# Interface mutations in a minibinder designed against an Enterobacteriaceae prophage protein

The starting design was a 93-residue, four-helix minibinder set against a helical surface of a prophage protein from Enterobacteriaceae. Nothing was assayed, and all structures and effects on binding were computed.

Target sequence: MRDIYHETIDRAFLALSHSENMLEILRIWLETLGDNERDKQKSRIATALITLLEPVIMELQEIDLLHDRYKEQHTGE

Starting binder sequence: QSVFDIFLIILDKGDDDGKELADEIVQAVKERSDDPEKLDADELTSIIMDYLLEEFGLDEDDEDLDETDISILKSAEAALLESLEAYYLIKNQ

Predicted starting complex, target first:
């Protein structure tokens, strides 16, 4: 059985991967949206979601770096 | 540390272009909950998504959103939820 620390890090790494993929999808969505009023509204929410996800991704990336340093300082997993 | 406190910390690290939106979202969460610090990640994420849809005039039940649009929005919500939950667990262990 894996300990709770490794399970938590695995969840963070998965969340990071999903968030990075989602950022890419949102950017592609923006590229497909046109100038009509409905598409402008969709563009605004896509932009808002990108704005929220960027700092979230930055924080998750920092956790990944801390995990790498922890493993370097400890002999066991 | 609550999920809301963690969300505030994350938003504070965003650039200037995102700070105005962040402030609006934080105020919406405060207006839409009795005690933001008691919200779990699912509740917080739902409030955020509902606010964004209302603010920009989109309704998931409206014909303005096709199946692909809805899938994108649901996936973005899930990504945000998963990220907040993961960060919360790390900060509270």
């Amino acid at each position: 059985m894996r300990d709770i620390y490794h399970e938590t890090i695995d969840r963070a790494f998965l969340a990071l991967s999903h968030s990075e993929n989602m950022l890419e999808i949102l950017r592609i969505w923006l590229e497909t949206l046109g100038d009509n009023e409905r598409d402008k509204q969709k563009s605004r929410i896509a932009t808002a979601l990108i704005t929220l996800l960027e700092p979230v991704i930055m924080e998750l990336q920092e956790i990944d770096l801390l995990h790498d340093r922890y493993k370097e300082q400890h002999t066991g997993e | 540390q609550s999920v809301f406190d963690i969300f505030l910390i994350i938003l504070d690290k965003g650039d200037d272009d995102g700070k105005e939106l962040a402030d609006e979202i934080v105020q919406a969460v405060k207006e839409r909950s009795d005690d933001p610090e008691k919200l779990d990640a699912d509740e917080l994420t739902s409030i955020i998504m509902d606010y964004l849809l209302e603010e920009f005039g989109l309704d998931e039940d409206d014909e303005d959103l096709d199946e692909t649009d809805i899938s994108i929005l649901k996936s973005a919500e899930a990504a945000l939820l998963e990220s907040l939950e993961a960060y919360y667990l790390i900060k509270n262990q």

The binder's fourth helix ran from target Trp29 past Met22 to Thr8, while its third helix and the following loop gathered around target Ile45 and Lys42. The first two helices covered the target from Ala48 to Glu59. Below, residues belong to the binder unless assigned to the target. Each variant was made from and compared with the template, the best design up to that point, which changed only where stated.

(1) In silico, the affinity of D69S/A76V was on par with the template's. Ser69 still touched target Trp29 but gave up the aspartate's hydrogen bond to it and its salt bridge to target Lys42. Val76 added target Leu26 to the alanine's contacts with target Met22 and Leu49, so extra hydrophobic packing may have offset the polar losses.

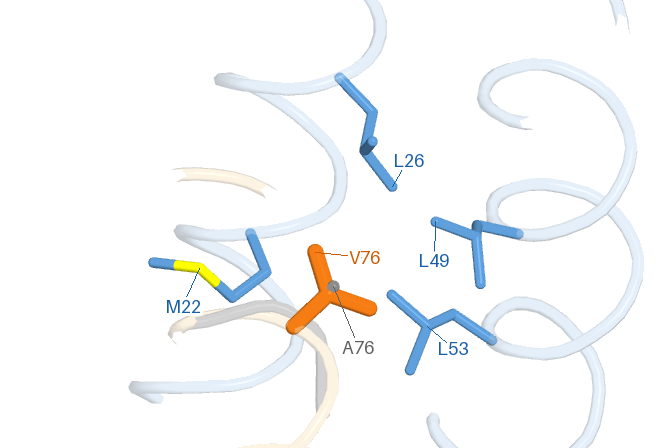
A76V beside target Met22, Leu26 and Leu49, with the old side chain gray, the new one orange and target residues blue. In every panel, a dashed line is a polar contact in that particular model; a bond that most other predictions lack is treated as absent in the text.

(2) K13I/L58V/A79G looked, in prediction, like a large step backward. Ile13 could not keep the lysine's salt bridge to target Glu59, and the shorter Val58 in the loop retained target Gln41 but lost target Lys42 and Ile45. Gly79 exchanged packing against target Met22 for a backbone hydrogen bond to target Ser19. Any of these losses could have contributed.

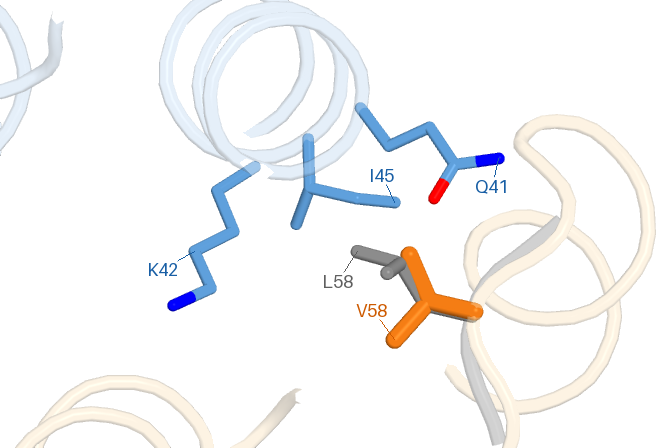
L58V with target Gln41, Lys42 and Ile45.

(3) L58V/D69V/A86I was predicted to make the binder hold the target far less tightly. Val58 made no lasting contact, and Val69 kept only its packing against target Trp29. Although Ile86 reached target Arg11 as well as Ala12, the contacts around target Lys42 came apart, which plausibly outweighed that gain.

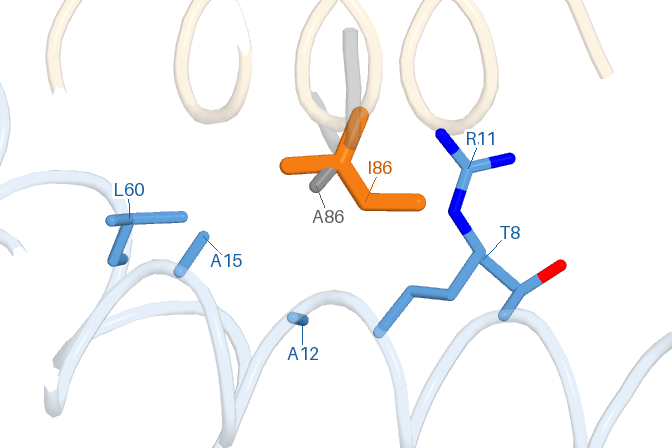
A86I with target Thr8, Arg11 and Ala12.

(4) Here E54D/S83A/I90A kept computed binding steady. Position 54 remained off the interface, Ala83 lost the serine's hydrogen bond to target Ser19, and Ala90 only grazed target Thr8 and Ile63, where isoleucine had packed. Either those contacts contributed little or new packing elsewhere, including Leu52 against target Leu49, compensated.

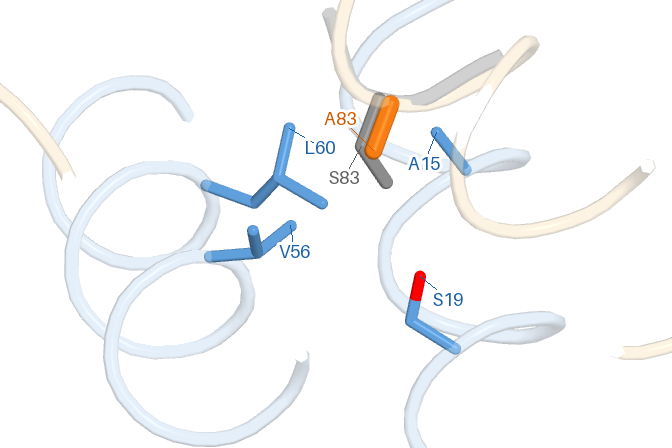
S83A with target Ala15, Ser19, Val56 and Leu60.

(5) For D64Y/L89I, modelled binding was essentially unchanged. Tyr64 reproduced the aspartate's packing against target Arg38 and its backbone hydrogen bond to target Lys42, suggesting that the loop needed no negative charge here. Position 89 merely switched from target Arg11 to target Thr8.

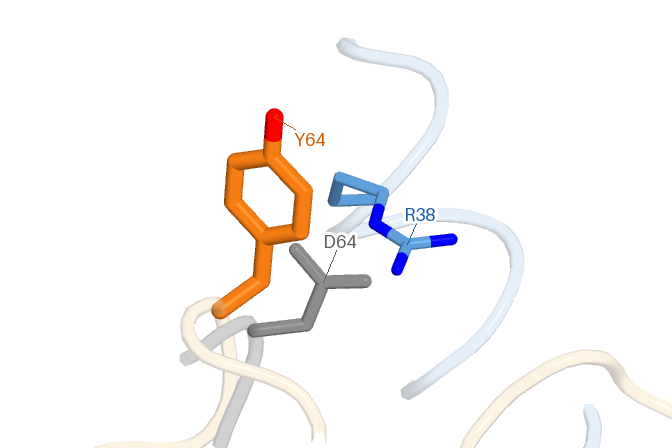
D64Y beside target Arg38.

(6) The computed affinity of A76W/L89V was comparable to the template's. Trp76 kept the alanine's partners, reached target Leu52 and formed a hydrogen bond with the backbone of target Leu49, while Val89 moved from target Arg11 to Thr8. The large ring was accommodated, but Met49 lost contact with target Leu49, perhaps cancelling the benefit.

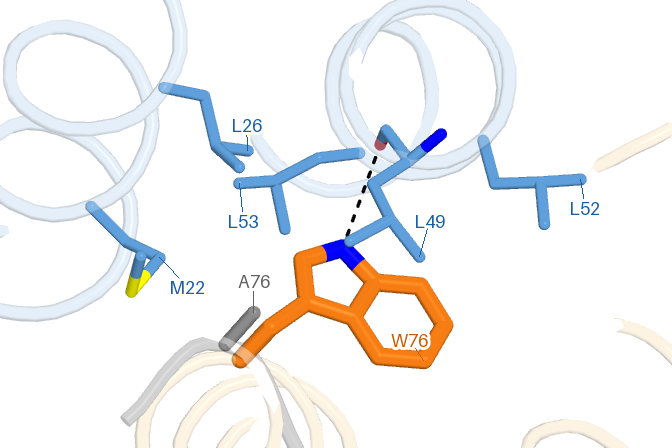
A76W with target Met22, Leu49 and Leu52.

(7) L58E/L80R appeared in the model to be a major setback. Glu58 abandoned the leucine's contacts with target Gln41, Lys42 and Ile45. Arg80 lay against target Met22, whereas leucine had brushed target Val56, and the binder shifted as a whole. Charged groups are costly to remove from water and probably suited these sites poorly.

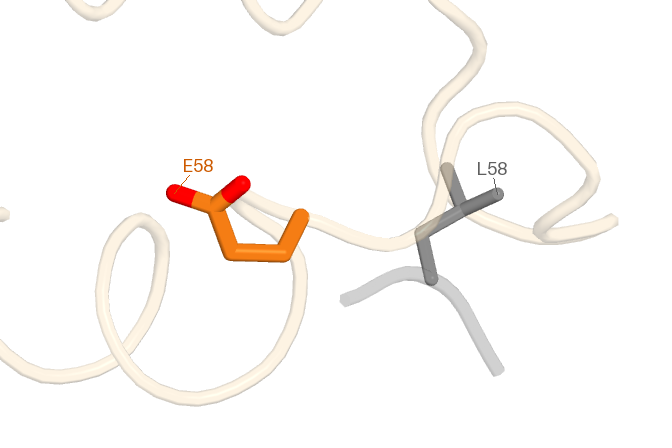
L58E, with the old binder laid onto the new pose and no target residue near enough to draw.

(8) L65M/A76L/E82D was expected to loosen the binder's hold greatly. Met65 lost the leucine's packing against target Lys42, Leu76 gained target Leu26, and Asp82 preserved the hydrogen bond to target His18. The contacts did not explain so large a decline, since variant 1 had tolerated a similar loss and gain.

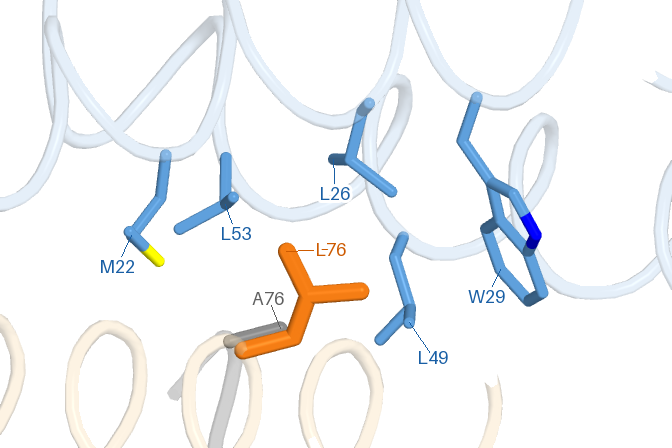
A76L with target Met22, Leu26 and Leu49.

(9) Here F56T/A76N/L80K sharply lowered predicted binding. The binder could no longer be placed reliably, so no new contacts could be read. Phe56 had covered target Arg44, Ile45 and Ala48, and making three nonpolar positions polar at once presumably removed too much hydrophobic surface.

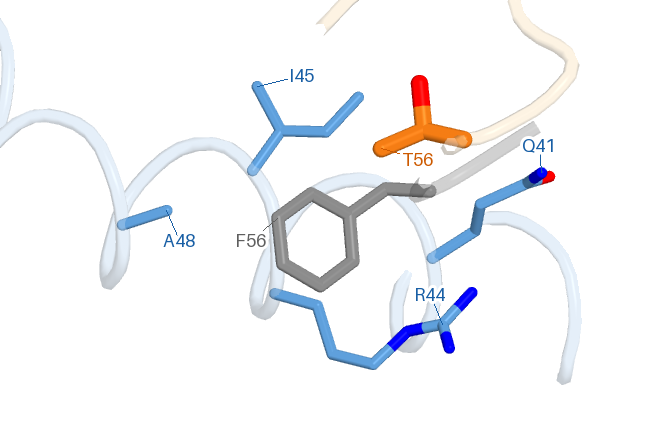
F56T with target Arg44, Ile45 and Ala48.

(10) For D61Y/D64I, predicted binding was higher, and this variant became the template. Position 61 made no stable target contact before or after. Ile64 kept the contact with target Arg38 and the backbone hydrogen bond to target Lys42 while adding packing against that lysine, and Phe56 gained a backbone hydrogen bond to target Gln41. Isoleucine may suit the aliphatic stems of these basic residues, although neither mutation was tested alone.

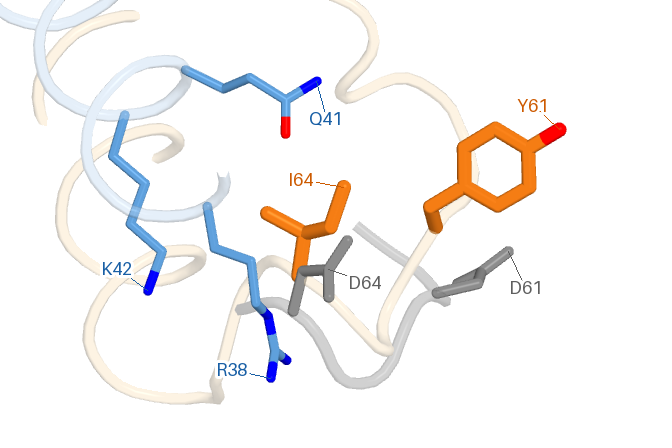
D64I and D61Y with target Arg38, Gln41 and Lys42.

(11) In silico, the affinity of M49L/D69N declined steeply relative to the new template. Leu49 lost the methionine's contact with the target's own Leu49. Neutral Asn69 still lay against target Trp29 and Lys42, but without the hydrogen bond or salt bridge. Because variant 1 had absorbed the loss of those bonds, either the methionine mattered here or Val76 had perhaps compensated there.

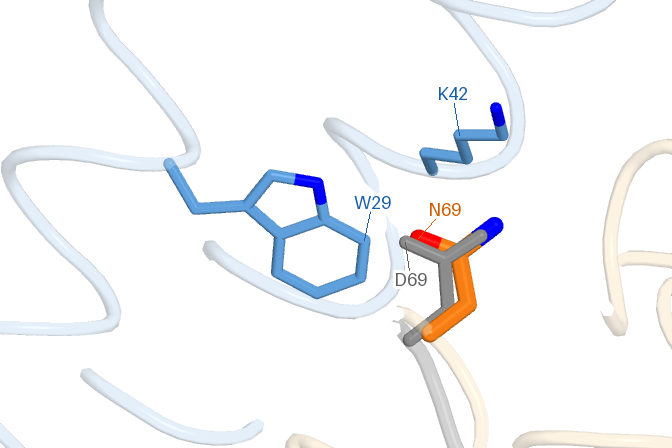
D69N with target Trp29 and Lys42.

(12) L73A/I90Y looked like a step backward in the model. Ala73 gave up the leucine's packing against target Trp29 and Ile45, while Tyr90 added target Ile63 to the existing contact with target Thr8. The gain near the end of the fourth helix probably could not repay the gap left near its beginning.

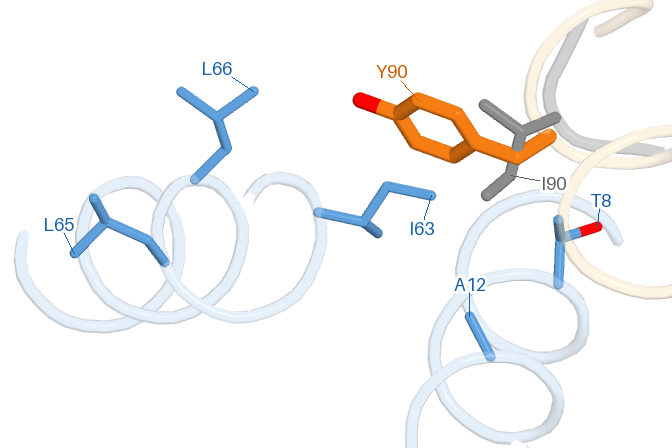
I90Y with target Thr8, Ile63 and Leu66.

(13) I25M/I64V was predicted to make the binder adhere less tightly. Met25, in the second helix, only skimmed target Leu52, where isoleucine had packed. The smaller Val64 kept its backbone hydrogen bond to target Lys42 but no longer packed against it. First-helix contacts also rearranged, leaving the cause unresolved.

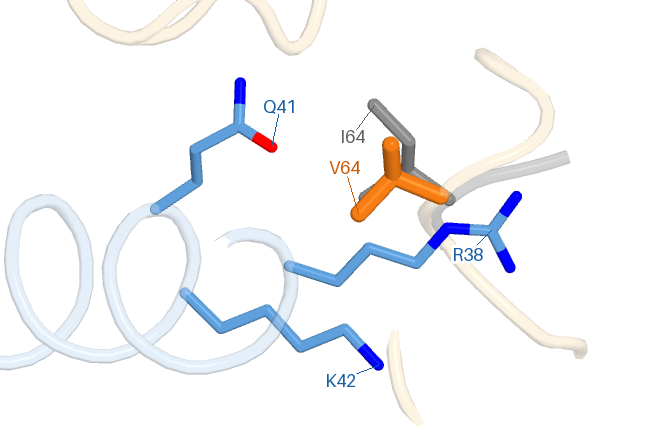
I64V with target Arg38, Gln41 and Lys42.

(14) Here K91A/Q93N lowered computed binding. Position 91 had no persistent target contact in either form, and the terminal Asn93, like the glutamine, only brushed target Ile4 and Thr8. Tyr87 lost its packing against target Leu60, but the mutated residues' own contacts offered no explanation.

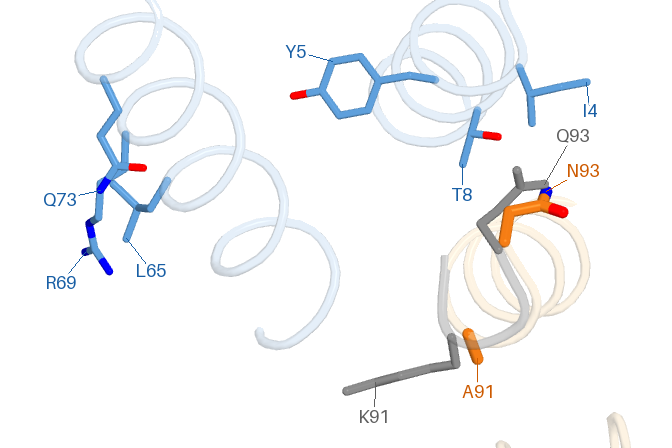
Q93N and K91A with target Ile4, Tyr5 and Thr8.

(15) For I10R/L53M, modelled binding was much lower. Arg10 formed a salt bridge with target Glu59 but lost the isoleucine's packing against target Val56, and Lys13 lost its own bridge to that glutamate. Met53 still met target Ile45, as leucine had. One ion pair thus seemed to replace another at the expense of hydrophobic contact.

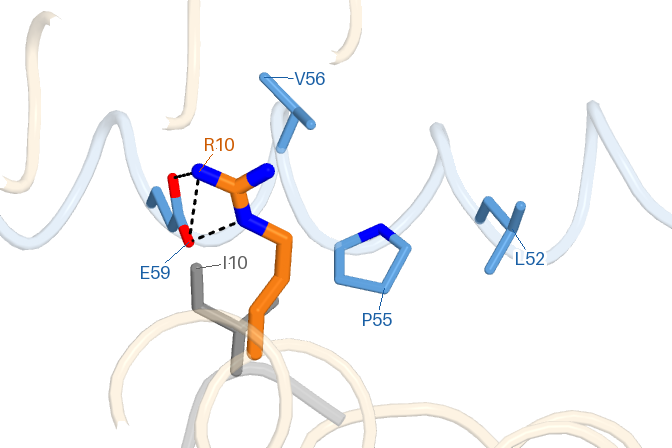
I10R with target Pro55, Val56 and Glu59.

(16) The computed affinity of A79V/Y87A/I90W improved over the template's, and all three mutations were carried forward. Val79 extended from target Met22 to His18 and Ser19. Ala87 surrendered the tyrosine's packing and its hydrogen bond to target Glu59, while Trp90 spread from target Thr8 onto Tyr5, Ile9, Ile63 and Leu66. The broad indole probably suited this largely nonpolar patch, although the individual contributions were not separated.

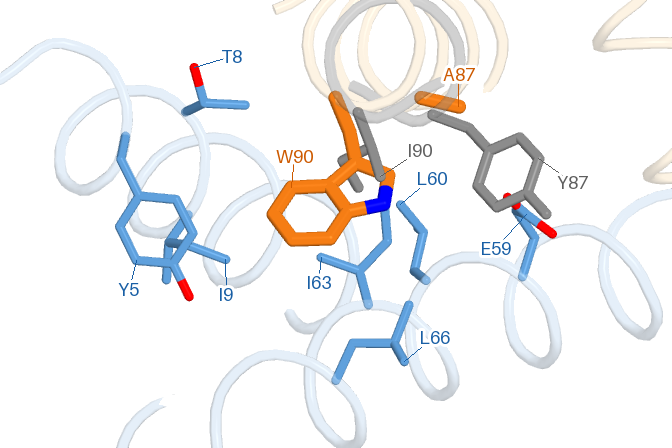
I90W and Y87A with target Tyr5, Thr8, Ile9, Glu59, Ile63 and Leu66.

(17) S83V/Q93R appeared, by prediction, to be a setback. Val83 traded the hydrogen bond to target Ser19 for packing against target Val56 and Leu60, and Arg93 lost the glutamine's faint contacts. Variant 4 had tolerated losing that bond, so valine's branched bulk, the new charge or the accompanying separation of Phe7 from target Leu52 seemed likelier causes.

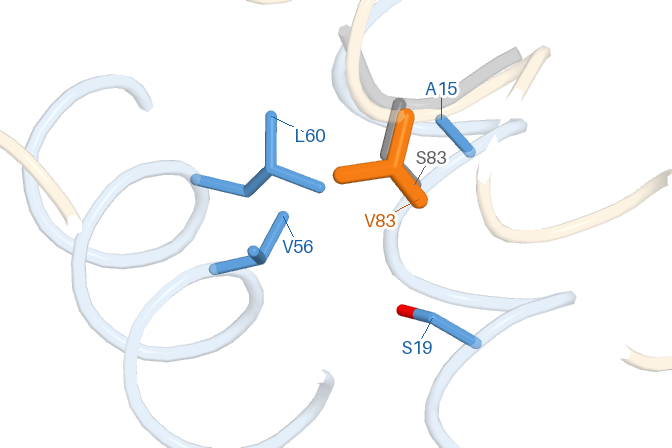
S83V with target Ser19, Val56 and Leu60.

(18) L53R/F56V/L89Y was expected to leave the binder holding about as tightly as before. Arg53 largely withdrew from target Ile45, Val56 lost target Ala48 but kept target Arg44 and Ile45, and Tyr89 retained target Arg11. New contacts, from Leu52 to target Leu49 and from Glu55 to target Arg44, may have balanced the losses.

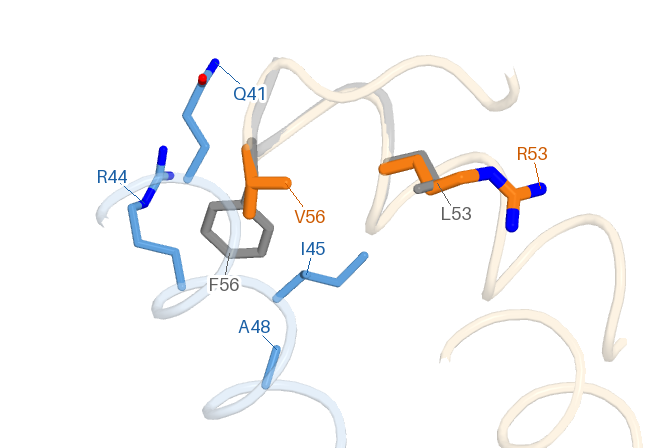
F56V and L53R with target Gln41, Arg44, Ile45 and Ala48.

The best design overall was variant 16, which carried D61Y/D64I/A79V/Y87A/I90W. It was predicted to bind far better than the starting design, and its interface was modelled with confidence.

Final binder sequence: QSVFDIFLIILDKGDDDGKELADEIVQAVKERSDDPEKLDADELTSIIMDYLLEEFGLDEYDEILDETDISILKSAEAVLLESLEAAYLWKNQ

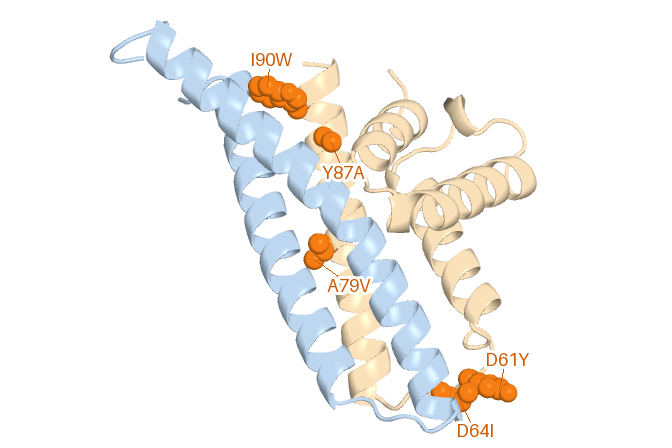
The final complex, with the target pale blue, the binder pale orange and side chains differing from the start as orange spheres.

Taken together, the predictions favored an extended hydrophobic interface, although every variant combined mutations and the preferences at single positions remain inferences. Along the fourth helix, they favored leucine at 73 against target Trp29 and Ile45, valine at 79 against target Met22, and tryptophan at 90, accompanied by alanine at 87, over the patch between target Tyr5 and Leu66. In the loop, they favored aliphatic side chains with enough reach: leucine at 58 for target Ile45 and isoleucine at 64 for target Lys42. The best design also kept Ile10 against target Val56, Met49 against target Leu49, and salt bridges from Lys13 to target Glu59 and from Asp69 to target Lys42. Position 89 accepted several side chains, and position 76 accepted valine or tryptophan. The predictions disfavored combinations that shortened Leu58 or Leu73, placed charge at 10, 58 or 80, or made several nonpolar contact residues polar together.